Side-chain requirements of a minibinder against a corrinoid adenosyltransferase

A binder at this site on the corrinoid adenosyltransferase of the Parcubacteria group faced a chemically mixed surface, with acidic, basic and hydrophobic side chains interspersed across helices and loops. Covering such a surface displaces water from charged groups as well as nonpolar ones.

The target sequence was: MNTKFFTGQGDAGESSVGPKKLSKSDPLIDLLGGVDELNSWIGFSKTEAQKRIADEEIDAAAILKNVQESLFIIQAELAALGFGEIPGKPSGPKIREAQTKELERTIETIDAKLPPLKSFVIPGGSELGARLDIARTAARKVERRAKKYGDEKGLPLALLQYLNRLSSLLFALARYANYVQGVPEENPSYK

The starting 65-residue minibinder was: MGPEFTPQEAADEYLYQAYANKGAMSPEFQASLRKHFAALGYTEEQIDEIMAELKRRYDEIRAAQ

All structures and binding outcomes described here were predicted by computation, and none was measured. Each trial modified the best design so far, called the parent. Below, residues numbered up to 65 belong to the binder, and those above 100 to the target.

The first trial made the replacements K22R/G23D in the loop after helix 1. K22 had formed a salt bridge with target D111, hydrogen-bonded to the D111 and L114 backbones and touched P116, while G23 only grazed P116 and L117. The predicted outcome for engagement of the target was an improvement, and both replacements were kept. R22 retained only packing and a backbone hydrogen bond with D111, but D23 rested against P116, and new contacts appeared elsewhere, including a salt bridge from R62 to target E108. These gains may have outweighed the losses, although neither replacement was tested alone.

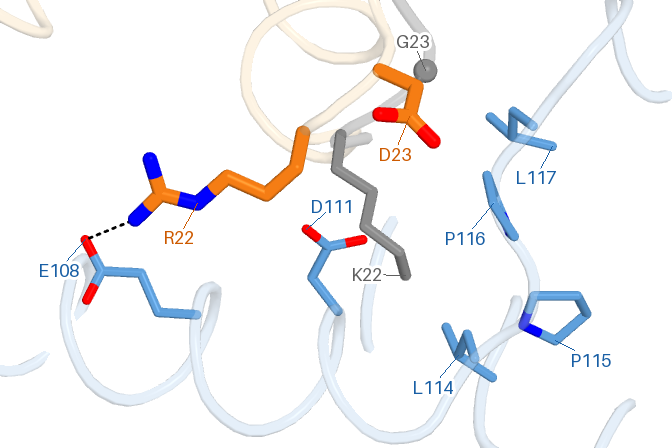
K22R/G23D near target D111, L114, P116 and L117, with old side chains in gray, new ones in orange and target residues in blue. The close-ups each come from a single predicted structure, whose polar contacts are dashed; a bond that most other predictions lack is treated as absent in the text.

The second trial, Y14L/A20V, altered helix 1, where Y14 lay against target F120 and A20 against S168 and F171. This binder was expected to bind less avidly than the parent and was discarded. It could not be placed reliably on the target, so any explanation was tentative: branched valine may have crowded a space suited to alanine, or leucine may have covered F120 less well.

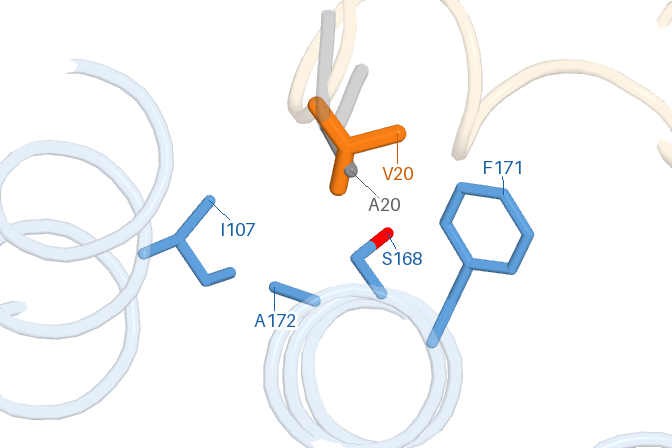
A20V with target I107, S168, F171 and A172.

The L15E/Q17L/F29M/L33F variant was built from the same parent. In helix 1, L15 had skimmed target N164 and S168, and Q17 had touched F120 and F171. In helix 2, F29 had lain along L117, K118 and S119, and L33 against F120. The variant was predicted to be the stronger binder and became the parent. E15 hydrogen-bonded to N164, L17 and F33 kept their predecessors' partners, and M29 additionally reached F120, although E13 and Y16 lost some contact with target arginines. A more hydrophobic enclosure of F120 was a plausible cause, but no single replacement could be credited.

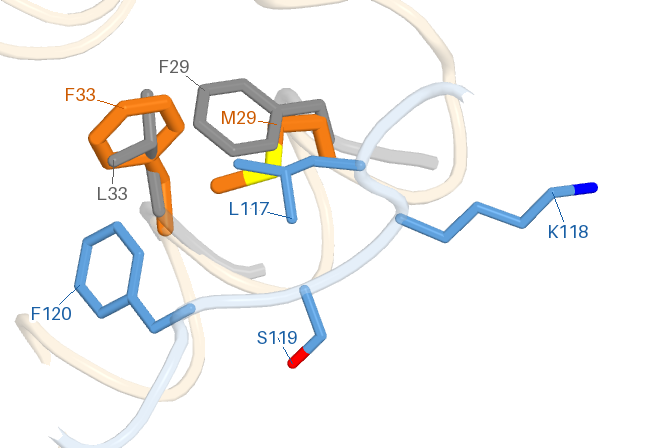
F29M/L33F beside target L117, K118, S119 and F120.

The fourth trial evaluated N21D, at a loop residue that leaned on target L117. The resulting binder was modelled as tighter than the parent and was carried forward. D21 kept that packing, hydrogen-bonded to the L117 backbone and formed a salt bridge with R175. Since aspartate closely matches asparagine in size, the gain probably came from these polar interactions, which apparently outweighed repulsion from nearby D111.

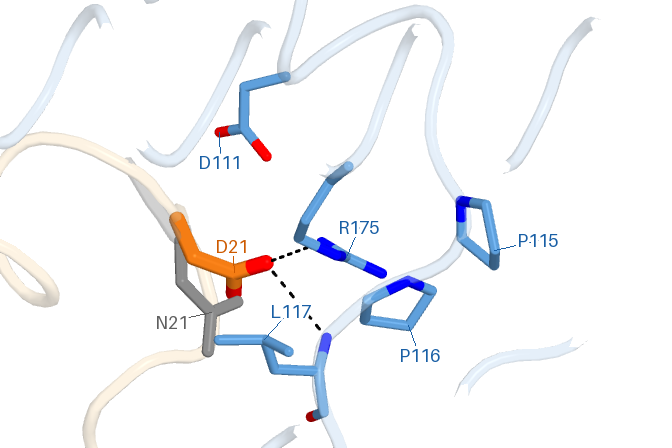
N21D among target D111, L117 and R175.

In the fifth trial, S32A removed a helix 2 hydroxyl from a residue that hydrogen-bonded to target S119 and the F120 backbone. The computed outcome for engagement was essentially no change, so the parent stayed. A32 still touched S119 but made neither bond. Those bonds may have contributed little overall, as can happen when water is an equally good partner.

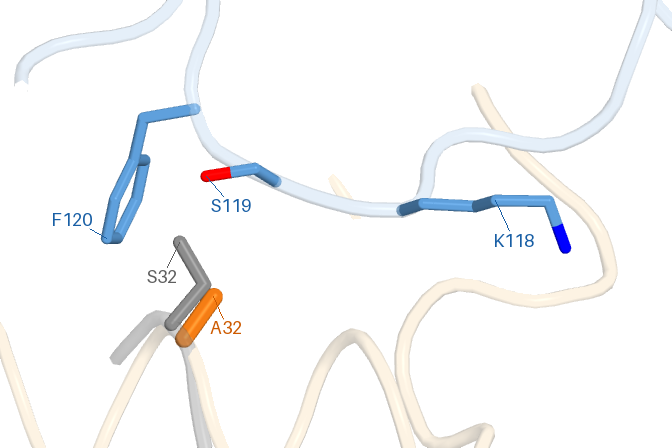
S32A with target K118, S119 and F120.

The sixth trial, S32W, placed a large aromatic ring at the same position beside S119 and F120. This binder was expected to bind less avidly than the parent, and serine remained. W32 hydrogen-bonded to the K118 backbone and spread over S119, F120, N187, P188 and Y190. Because alanine had shed the serine's bonds without penalty, the cost more likely arose from accommodating the bulk, despite the broader contact.

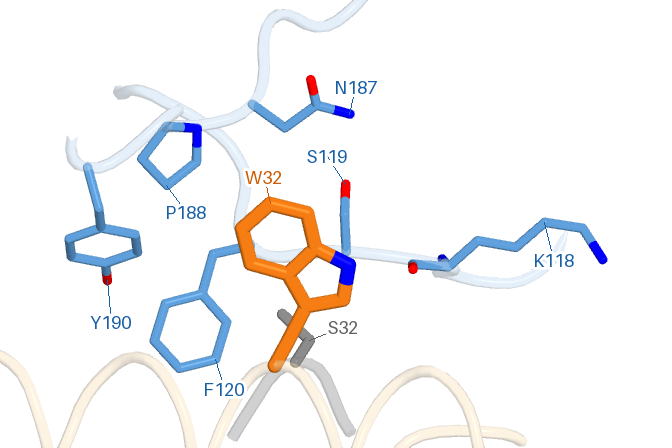
S32W with target K118, S119, F120, N187, P188 and Y190.

The A18I variant was built next, changing a helix 1 residue that had no persistent contact with the target. It was predicted to be the stronger binder and became the parent. I18 made no lasting contact either, but L17 gained packing with target L117 and F120, and Y16 with R136, while the E15 bond to N164 and the packing of Y16 against S168 lapsed. Isoleucine may have acted indirectly, adjusting how the helix was seated.

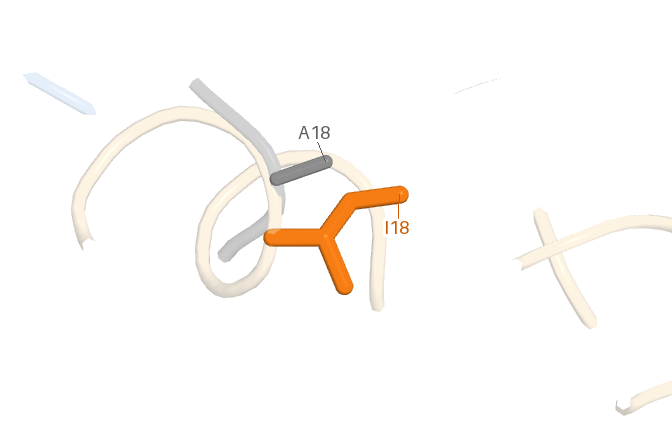
A18I, with no target residue near enough to be drawn.

The eighth trial evaluated Y16F in helix 1, where the tyrosine lay against target R136, S167 and F171 and bonded to S168 through its backbone. The resulting binder was modelled as looser than the parent and was dropped. F16 preserved these contacts, so local interactions did not readily explain the loss. Elsewhere, L17 left target L117 and Y19 lost its hydrogen bond and packing with E104, suggesting a small shift of the helix.

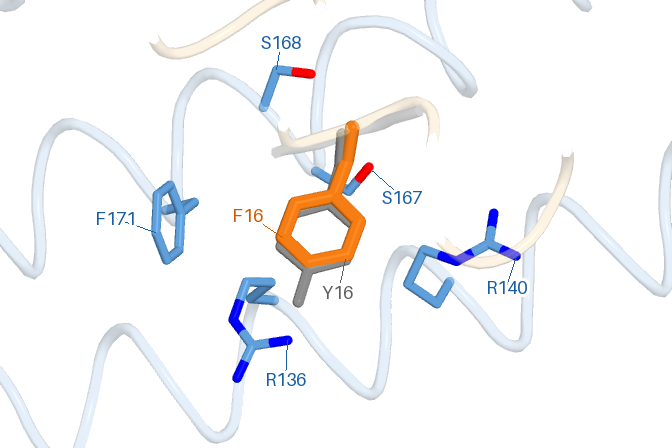
Y16F among target R136, R140, S167, S168 and F171.

In the ninth trial, A31E added a charge at a helix 2 position without stable target contacts. The predicted outcome for engagement was no appreciable change, and the parent was retained. E31 found no regular partner either, presumably because it faced solvent.

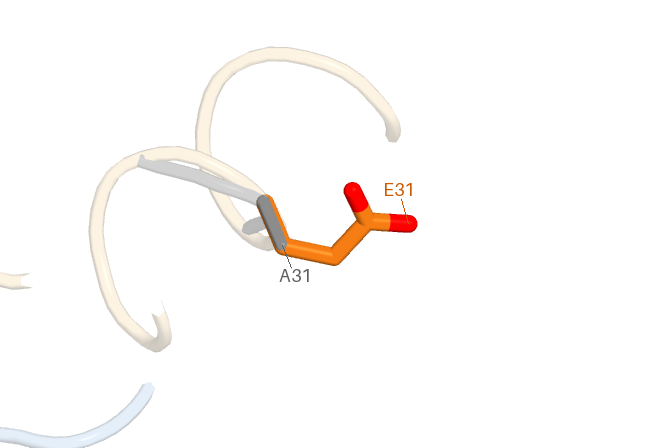
A31E, with no target residue within drawing range.

The tenth trial combined Y16H/A20H/D21M/E28I. Y16 and A20 had both contacted target S168 and F171, D21 had engaged L117 and R175, and E28 in helix 2 had touched K118. This binder was expected to bind far less avidly than the parent and was rejected. H16 exchanged its packing partners for R140, H20 met E104 and I107 instead of its former neighbours, M21 touched only D111, and I28 stayed on K118. Lost packing on F171 and the missing R175 salt bridge were likely contributors, though their effects could not be separated.

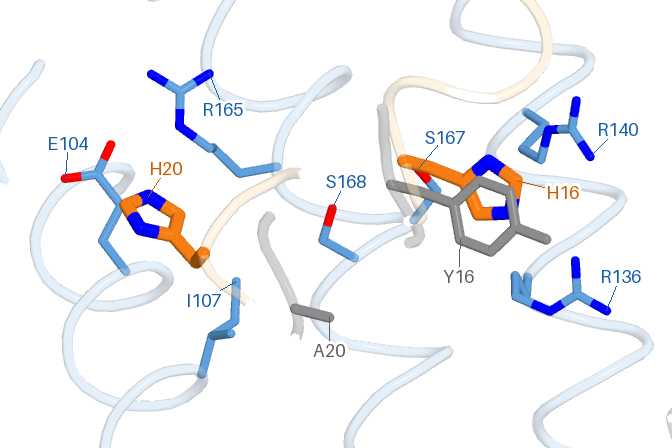
Y16H/A20H with target E104, I107, R136, R140 and S168.

The E15P variant was then built from the parent, in which E15 only brushed target N164, R165 and S168. It was predicted to be much the weaker binder and was not kept. P15 made a backbone hydrogen bond to S168, but L17 parted from L117 and Q65 from E108. Proline lacks the amide hydrogen needed within a helix, so it probably distorted helix 1.

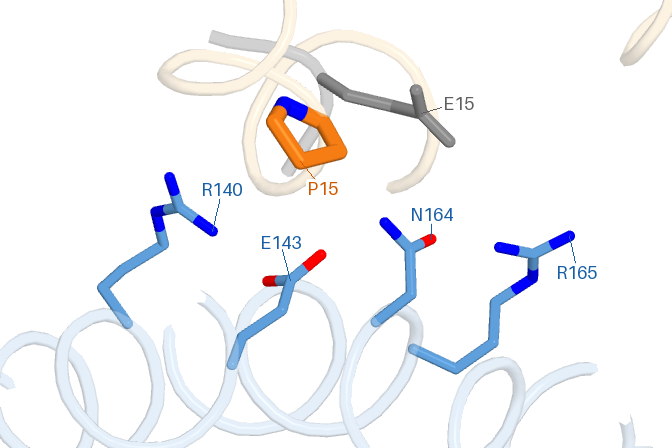
E15P near target R140, E143, N164 and R165.

The twelfth trial evaluated A10M/Y16F, pairing a helix 1 position that had no steady target partner with the tyrosine beside R136, S167 and F171. The resulting binder was computed to be looser than the parent, which remained in place. M10 gained no lasting contact, F16 packed against R140 instead of R136, and the contacts of L17 with L117 and Y19 with E104 again disappeared. Methionine evidently did not offset the cost seen with Y16F alone.

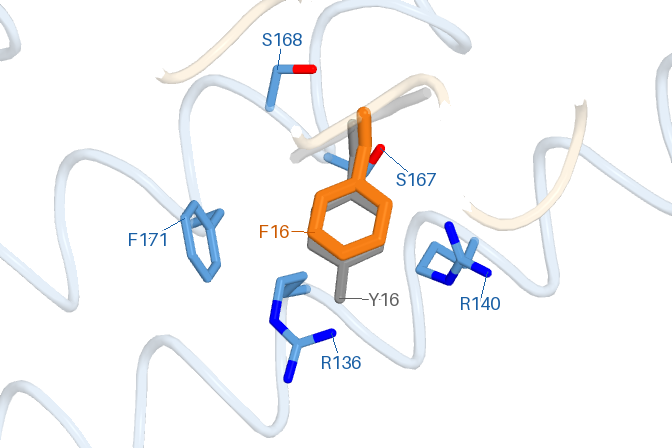
Y16F with target R136, R140, S167, S168 and F171.

In the thirteenth trial, Y16W/H36F replaced that same tyrosine and a helix 2 histidine that touched target F120 and hydrogen-bonded to Y190. The predicted outcome for engagement was a loss, and neither replacement was kept. W16 held the tyrosine's contacts and added R140, while F36 kept F120 but could not bond to Y190. L17 and Y19 lost the same partners as with Y16F, so either a displaced helix or the missing bond could have been responsible.

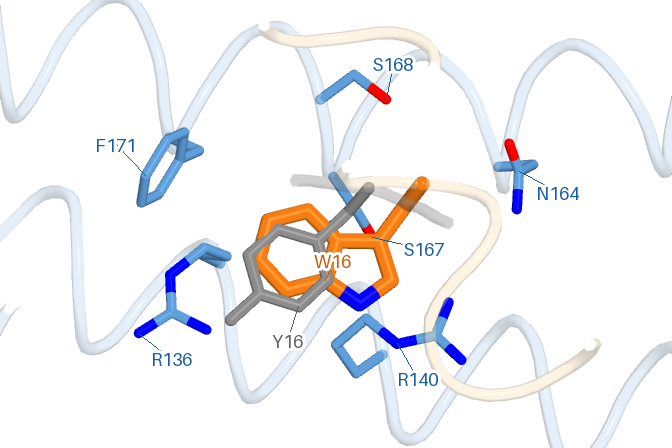
Y16W among target R136, R140, N164, S167 and F171.

The fourteenth trial made Y19L/A20G in helix 1. Y19 had hydrogen-bonded to target E104 and packed against E104, I107, R165 and S168, while A20 sat on S168 and F171. This binder was expected to bind far less avidly than the parent and was set aside. L19 reached only S168, and G20 scarcely met the target. The smaller side chains probably left this surface poorly covered, and glycine may also have destabilized the helix.

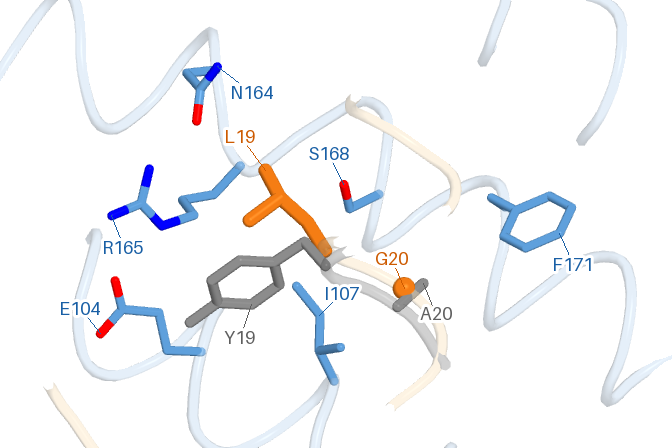
Y19L/A20G with target E104, I107, R165, S168 and F171.

The D21K variant was built from the parent, reversing the charge of the loop residue that bonded to target L117 and R175 close to D111. It was predicted to be by far the weaker binder of the two, and aspartate was retained. K21 formed a salt bridge with D111 but lay near the positive R175 and lost the L117 backbone bond. R22, which had regained its D111 salt bridge in the parent, lost it again. Lysine thus appeared to take its neighbour's partner while turning an attraction into a repulsion.

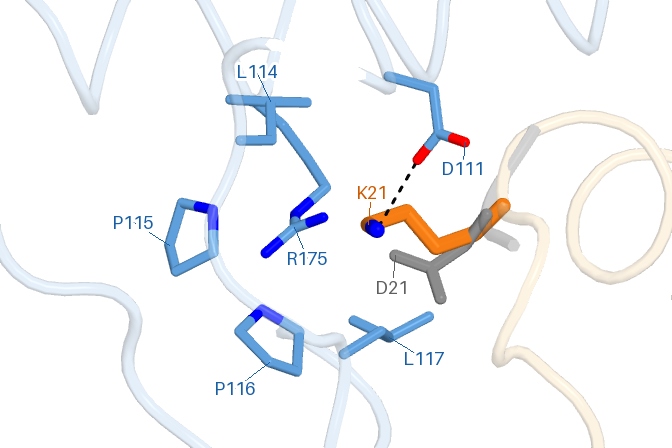
D21K among target D111, P116, L117 and R175.

The best design overall came from the seventh trial and carried L15E/Q17L/A18I/N21D/K22R/G23D/F29M/L33F. It was predicted to bind far better than the starting design, with a confidently modelled interface.

Its sequence was: MGPEFTPQEAADEYEYLIYADRDAMSPEMQASFRKHFAALGYTEEQIDEIMAELKRRYDEIRAAQ

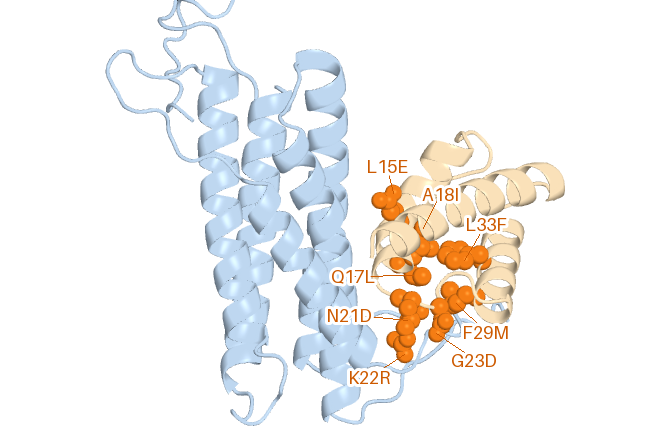
The whole final complex, with the target in pale blue, the binder in pale orange and side chains that differ from the start as orange spheres.

Taken together, the predictions favored a binder that covered target L117, F120 and F171 with mostly hydrophobic side chains, supplied by Y14, Y16, L17, A20, M29 and F33, with isoleucine at position 18 in apparent indirect support. Around these they favored well-placed polar groups, most clearly aspartate at position 21 facing R175. The best design also paired R22 with D111, E13 with R140 and R144, Y19 with E104, and H36 with Y190. Tyrosine was preferred at position 16, while the evidence for tyrosine at 19, alanine at 20 and histidine at 36 came only from combined replacements. Position 32 accepted a small residue with or without a hydroxyl, and position 31 tolerated a negative charge. The predictions disfavored a positive charge at 21, tryptophan at 32, proline at 15 within helix 1, and shrinking positions 19 and 20 together.